The target is UPF0102 protein HMPREF0044_1177 from Gleimia.

Target sequence: MSSNKQRVGKLGEDLAAEYLESLGWKILERNVTYKGAEIDIIALEDDVVVFVEVRTRTTDDWGSALESLTPKKLASLRSGVVRWLLNQDEYCKARIDMVTVKLNHGKATLTLYRSIG

Starting binder, the first parent sequence: MPLSDEEFALIVAKPAIRFRAEEDGEESFLFRPDGDDGELEITARVTYSRDDETNTTTQTKEFSIDGRSFTFTIKIKDLN

A model of the two together, with the target as the first chain:
Amino acid sequence: MSSNKQRVGKLGEDLAAEYLESLGWKILERNVTYKGAEIDIIALEDDVVVFVEVRTRTTDDWGSALESLTPKKLASLRSGVVRWLLNQDEYCKARIDMVTVKLNHGKATLTLYRSIG
Amino acid sequence: MPLSDEEFALIVAKPAIRFRAEEDGEESFLFRPDGDDGELEITARVTYSRDDETNTTTQTKEFSIDGRSFTFTIKIKDLN
């Protein structure tokens, strides 16, 4: 049985994917796992492959969402990005973005942070 | 009822997520809380703003479902 936080996290990631598609991005892969790294969404914006970290929070502390992206997590993301790119036959332009979904008493805020590292 | 307040907010956000013109106005969308029964036409007030100092675009949609008020905000922030 999934916990409420697990279900909310899945719904938040689905919302993020739908939002990115509404911008015209193509979703290439989701929930890609390597040893020591997990990538939530890999998408294509024009000719740039965008690796997207998705965070869902139920607090109204905006700083807490950014603080949860630790240097260790960012390094893990970068490791996964390198591994994914090495599996491609051609050069890919790449970028890392973050989507946060913040829920607060009848309010929902989705923020796309472009170029986080 | 199995849905938490958080789950319900996210489900409501789904039909509201679509990008709209970068201007103030009113927009309508269809909301299906559970299957085909109970389809609702929701009218949202849309506000748009741009802050060039923070490189942030904000679009806010305000609407009500069954007397409950919701605010759904989309922000795009470029950190370059």

Every structure and every binding outcome described here is computed, not measured, so "better" and "worse" always refer to a prediction.

## Variant 1: E22R

E22R likely disfavors complex formation, by a plain margin in the predictions, so Glu22 stays in the parent sequence. This binder residue sits in a loop and has no steady contact with the target, either as glutamate or as arginine. The differences appear elsewhere. Binder Glu7 loses its salt bridge with target Arg7, Leu10 no longer reaches target Leu103, and Ala13 comes away from target Leu15. In partial exchange, Glu6 now touches target Leu11 and Ile17 touches target Ser22. The edit turns a negative charge into a positive one, which may disturb the binder at a distance, but the contacts do not show how.

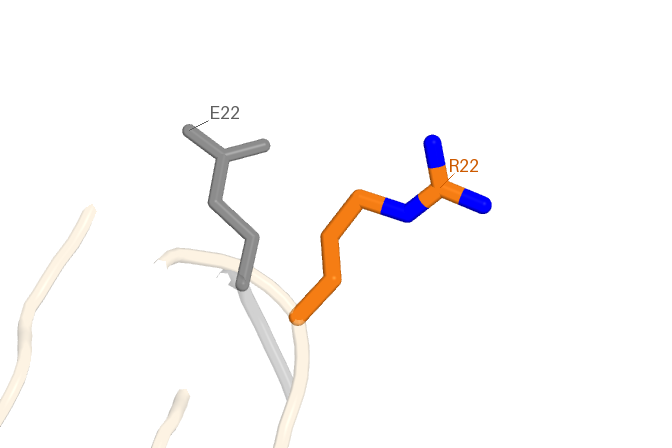
Close-up of E22R, with the old side chain in gray and the new one in orange; target residues are colored blue in these views, but none is close enough to be drawn here. Only one of the repeated predictions is pictured each time, with dashes for its possible hydrogen bonds; some don't hold up in repeat predictions, and the text doesn't count them.

## Variant 2: K14I

K14I is predicted to weaken binding to the target, and by a large margin; Lys14 is kept. In the parent sequence, Lys14 lies on the binder's first helix and rests against target Glu18. With isoleucine there, the model does not settle on a trustworthy placement of the binder, so no new contacts can be read. A reasonable inference is that the lost charge matters: lysine is positive and suits an acidic neighbor, while isoleucine offers Glu18 only a greasy surface.

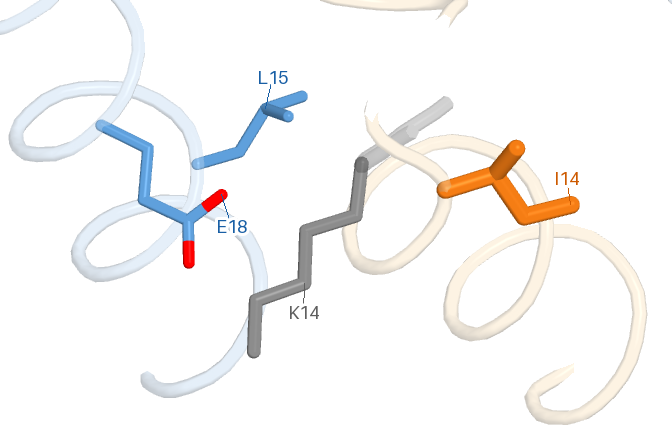
Close-up of K14I, with the variant laid onto the earlier design's pose and target residues Leu15 and Glu18 drawn.

## Variant 3: E6D

As for E6D, the binder ends up binding much worse, according to the prediction, and the edit is dropped. Glu6 is on the first helix, where it lies against target Val8, Thr58 and Leu103. Aspartate gives up all three. It forms a salt bridge with target Arg7 and touches target Leu11 instead, while neighboring Glu7 loses its own salt bridge with Arg7. Binder Leu10 also loses Leu103, and Ala13 loses Leu15. Phe70 and Ile74 pick up some strand contacts, with target Lys107, Ala108 and Leu110. Both acids carry the same charge, so the likely problem is length: the shorter side chain probably cannot cover the same ground.

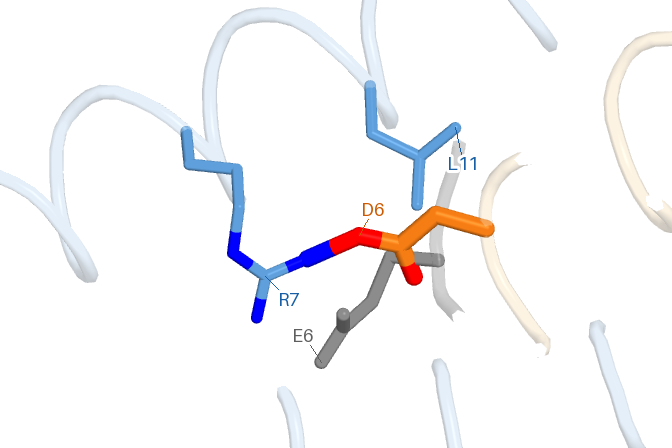
Close-up of E6D, with the old binder laid onto the new pose and target residues Arg7 and Leu11 drawn.

## Variant 4: T73I

The T73I variant's affinity for the target is estimated to be lower than that of the parent sequence, a plain loss, and Thr73 remains. This residue is on the binder's fourth strand, which pairs with a strand of the target. Its backbone hydrogen bonds with target Ala108 and Leu110 survive the edit, as does its contact with target Thr109, and isoleucine adds a contact with target Lys107. Phe70 also gains Lys107 and Ala108. The losses fall on other side chains: Leu10 leaves target Leu103, Ile17 leaves Leu15, and Ile76 leaves Tyr19. Perhaps the bulkier, nonpolar side chain shifts the binder slightly, at the expense of its helix.

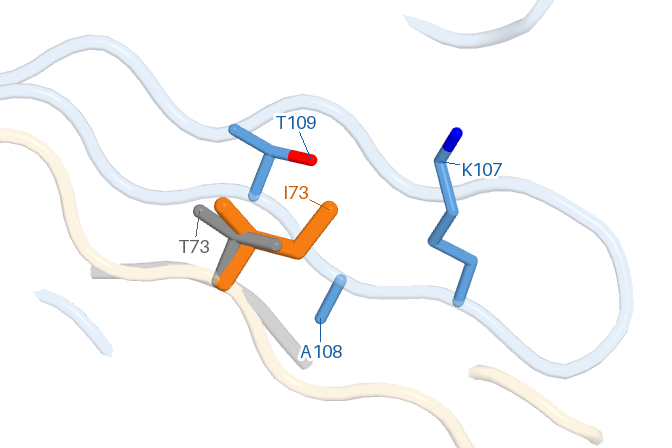
Close-up of T73I, with target residues Lys107, Ala108 and Thr109 drawn.

## Variant 5: F70Y

Against the parent sequence, F70Y is predicted to leave the binder essentially unchanged, and it is not carried forward. Phe70 sits on the fourth strand and touches target Gly106; tyrosine does the same. The only other difference is a new contact between binder Ile76 and target Leu112. Tyrosine keeps the aromatic ring and adds a hydroxyl group, and this spot seems to tolerate that addition without rewarding it.

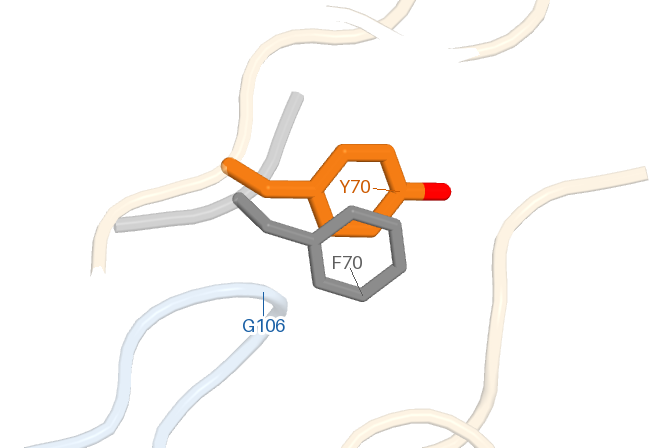
Close-up of F70Y, with target residue Gly106 drawn.

## Variant 6: L10M

The L10M change seems to hurt, and the predicted loss is large, so Leu10 stays. In the parent sequence, Leu10 is a hub of the first helix, nestling among target Val8, Leu11, Gly12 and Leu103. Methionine keeps only Leu11 from that group and adds Leu15. Other contacts go too: Glu7's salt bridge with target Arg7, Ile76's contact with Tyr19, and the packing of Asp78 against Arg114. New ones, including a hydrogen bond from Asp5 to target His105 and contacts from Phe70 to Lys107 and Ala108, do not make up for this in the prediction. Both side chains are nonpolar, so the cause is more likely shape than greasiness: methionine is longer and more flexible.

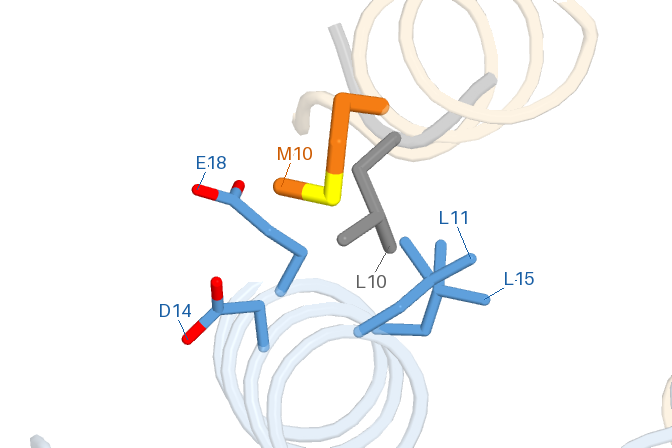
Close-up of L10M, with the old binder laid onto the new pose and target residues Leu11, Asp14, Leu15 and Glu18 drawn.

## Variant 7: E7D

E7D likely disfavors complex formation, strongly so in the predictions, and Glu7 is retained. On the first helix, Glu7 makes a salt bridge with target Arg7 and also lies against target Leu11. With aspartate the modelled complex is too uncertain to give a reliable set of contacts. The negative charge is still there, so the inference is again about reach: aspartate is shorter and may not meet Arg7 as well.

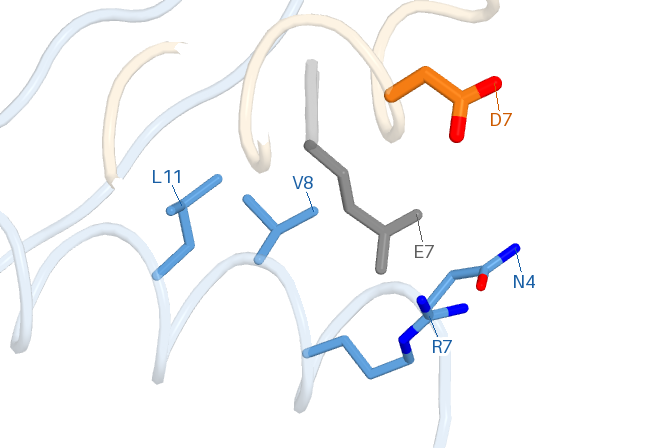
Close-up of E7D, with target residues Asn4, Arg7, Val8 and Leu11 drawn.

## Variant 8: P15A

P15A is predicted to strengthen binding to the target, by a plain margin, and the edit is carried forward into a new parent sequence. Residue 15 belongs to the binder's first helix but has no steady contact with the target before or after the change. The one recorded difference in contacts is a loss, Ile76 from target Tyr19, so the contacts do not explain the gain. A possible reason lies within the binder itself: proline's rigid ring fits poorly inside many helices, whereas alanine is small and comfortable there.

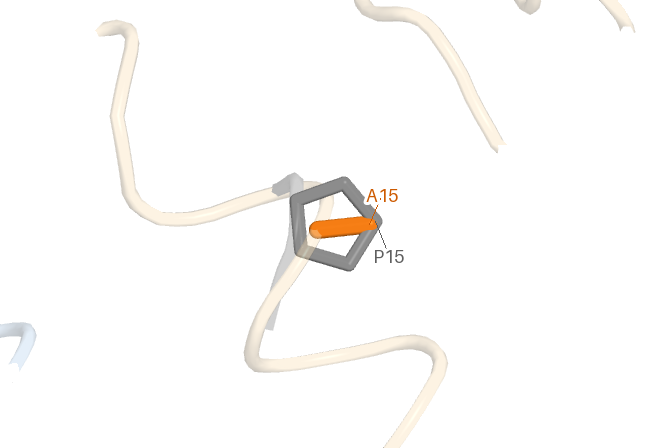
Close-up of P15A, with no target residue close enough to be drawn.

## Variant 9: I74L

As for I74L, the binder ends up binding far worse in the prediction, and Ile74 is kept. This fourth-strand residue rests on target Tyr19. Leucine yields no dependable pose, so its contacts cannot be compared. The two side chains match in size and polarity and differ only in where they branch. Shape may therefore matter here, though the model gives no direct view of why.

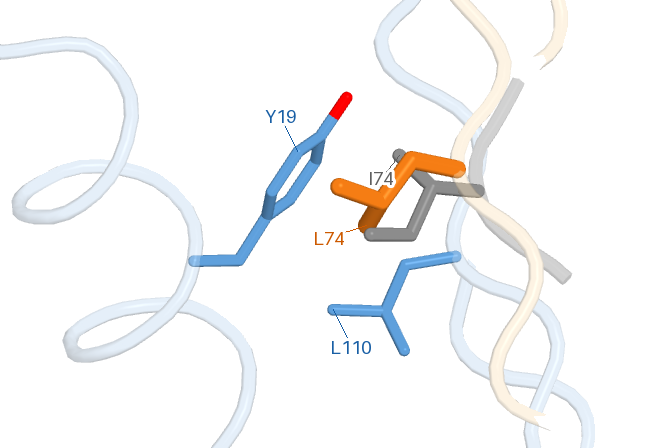
Close-up of I74L, with target residues Tyr19 and Leu110 drawn.

## Variant 10: K14I

K14I now returns in the parent sequence that carries P15A. The variant's affinity for the target is estimated to be far lower than that of this parent, and Lys14 stays once more. Lys14 still lies against target Glu18, and isoleucine again leaves the model without a settled pose. The result is the same with proline or alanine next door, which fits the inference that a positive side chain belongs beside Glu18.

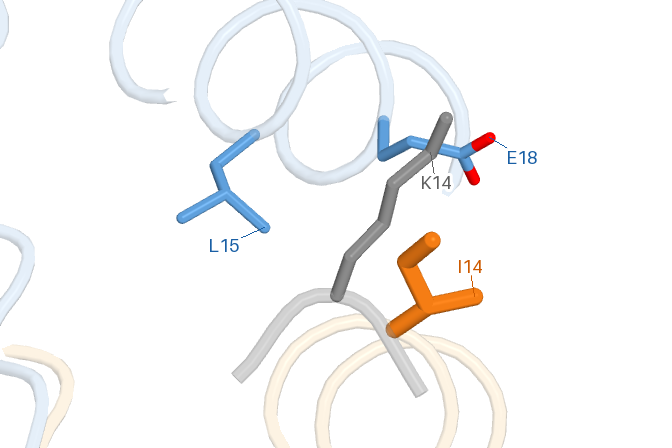
Close-up of K14I in the later parent sequence, with target residues Leu15 and Glu18 drawn.

## Variant 11: E7Q

Against the parent sequence, E7Q is predicted to leave a much poorer binder, and it is set aside. Glutamine is about the same size as glutamate but has no charge, and here it keeps no steady contact with the target: both the salt bridge with Arg7 and the packing against Leu11 vanish. Binder Glu6 takes up a salt bridge with Arg7, Lys14 forms one with target Glu18, and Leu10 gains Leu15. Meanwhile Ser4 loses its hydrogen bond to target Asn4, Glu6 loses Leu103, and Leu10 loses Val8. The likely lesson is that position 7 needs its negative charge, and that Glu6 is not an adequate stand-in.

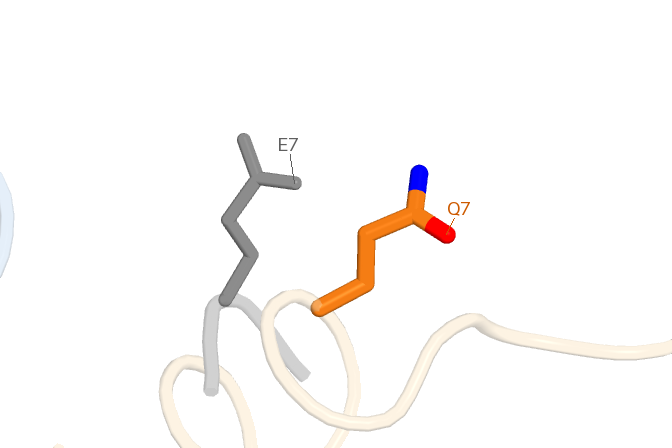
Close-up of E7Q, with the old binder laid onto the new pose and no target residue close enough to be drawn.

## Variant 12: L10W

The L10W change seems to hurt, again by a large predicted margin, and Leu10 remains. Tryptophan touches plenty of the target: it keeps Leu11, Gly12 and Leu103, adds Leu15 and Val101, and gives up Val8. Around it, Glu7 loses both its packing and its salt bridge with Arg7, and Ser4 loses its hydrogen bond to Asn4. Glu6 forms a salt bridge with Arg7, Ala9 reaches Leu103, and Phe70 reaches Lys107. The large aromatic side chain probably pushes its neighbors out of place, so more contact at one position does not mean a better predicted interface.

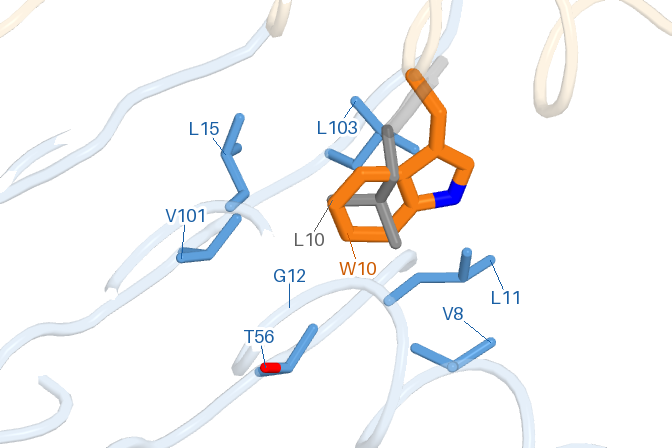
Close-up of L10W, with target residues Val8, Leu11, Gly12, Leu15, Thr56, Val101 and Leu103 drawn.

## Variant 13: K77W

K77W likely disfavors complex formation, with a large predicted drop, and Lys77 is kept. This residue is near the end of the fourth strand. Its backbone hydrogen-bonds with target Leu112 and Arg114, and its side chain lies along target Tyr113. The tryptophan variant has no pose firm enough to show which of these contacts survive. Sheer bulk is the plausible difficulty.

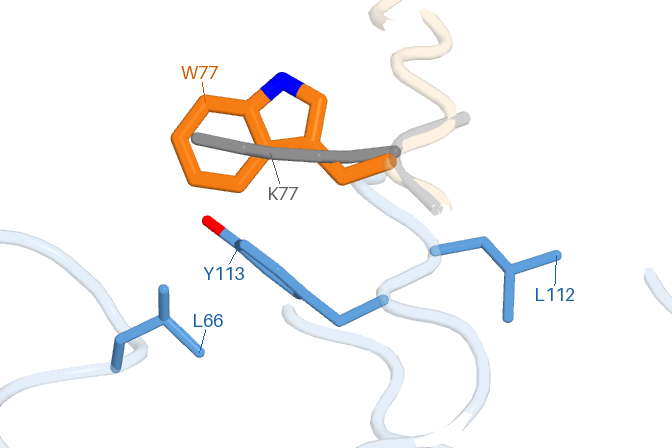
Close-up of K77W, with target residues Leu66, Leu112 and Tyr113 drawn.

## Variant 14: I17L

I17L is predicted to weaken binding to the target severely, and Ile17 stays. Toward the end of the first helix, Ile17 sits against target Leu15, Glu18 and Tyr19. With leucine, the placement of the binder becomes unreliable and no contacts can be read. Size and polarity are unchanged, so a difference in shape is the remaining suspect, and only a tentative one.

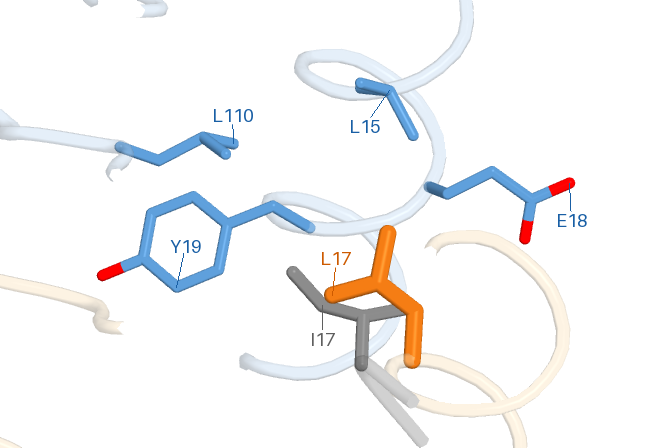
Close-up of I17L, with target residues Leu15, Glu18, Tyr19 and Leu110 drawn.

## Variant 15: K77L

As for K77L, the binder ends up binding about as well as before, by prediction, and the edit is not adopted. Leucine keeps everything lysine had: the backbone hydrogen bonds with target Leu112 and Arg114, and the contact with Tyr113. The positive charge at this position therefore appears dispensable.

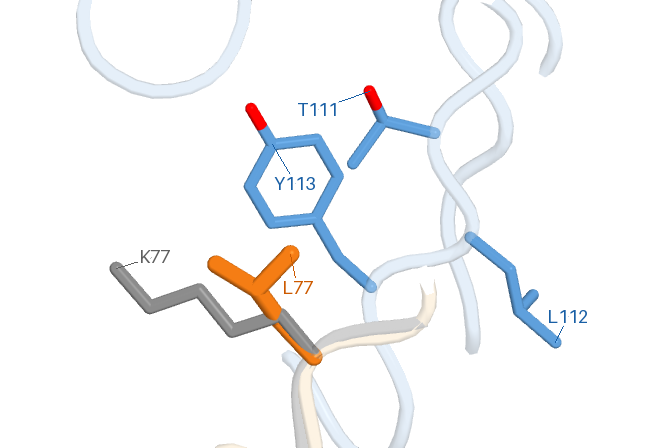
Close-up of K77L, with target residues Thr111, Leu112 and Tyr113 drawn.

## Variant 16: K77V

The K77V variant's affinity for the target is estimated to be higher than that of the parent sequence, a plain gain, and the edit is carried forward. The recorded contacts are the same as with lysine: backbone hydrogen bonds with Leu112 and Arg114, and packing on Tyr113. They do not account for the improvement. Valine is compact and nonpolar, and its branched shape is common in strands, which may help this one hold its form.

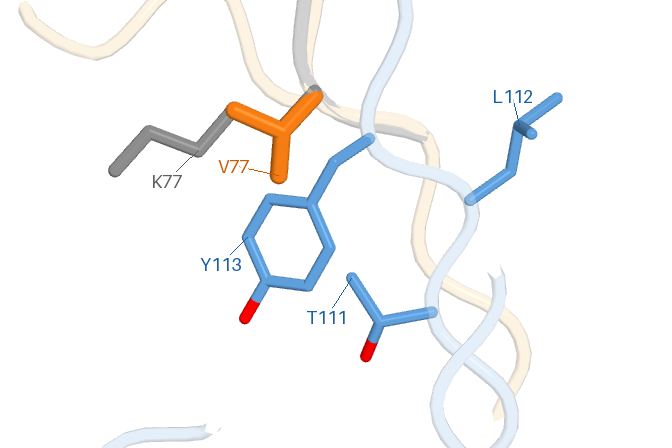
Close-up of K77V, with target residues Thr111, Leu112 and Tyr113 drawn.

## The best design

The best design is this last variant, which combines P15A and K77V and is predicted to bind far better than the starting binder.

Final binder sequence: MPLSDEEFALIVAKAAIRFRAEEDGEESFLFRPDGDDGELEITARVTYSRDDETNTTTQTKEFSIDGRSFTFTIKIVDLN

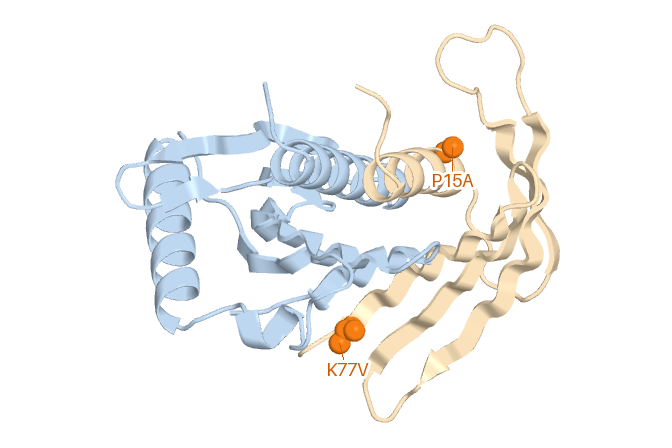
The whole final complex, with the target in pale blue, the binder in pale orange, and the side chains that differ from the start shown as orange spheres.

## What this target wants from a binder

The predictions favor a binder that meets the target with a helix and a strand together. On the helix, position 10 wants leucine, set among target Val8, Leu11, Gly12 and Leu103; both the flexible methionine and the bulky tryptophan fare much worse. Position 7 wants glutamate facing target Arg7, since neither a shorter acid nor an uncharged side chain of similar size suffices. Position 6 also prefers glutamate to aspartate. Position 14 favors lysine over isoleucine beside target Glu18, and position 17 favors isoleucine over leucine near Leu15 and Tyr19.

On the strand, backbone hydrogen bonds run along target residues 106 to 114, but keeping them is not enough, as T73I shows. Threonine is the better choice at 73, and isoleucine at 74. Position 70 accepts either phenylalanine or tyrosine. Position 77 does best with valine, manages equally well with lysine or leucine, and suffers with tryptophan.

Residues that do not touch the target still count: alanine is favored over proline at 15, and glutamate over arginine at 22, for reasons the contacts leave open. The things to avoid are oversized side chains at 10 and 77, lost charge at 7 and 14, shortened acids at 6 and 7, and the assumption that similar residues, such as isoleucine and leucine, are interchangeable.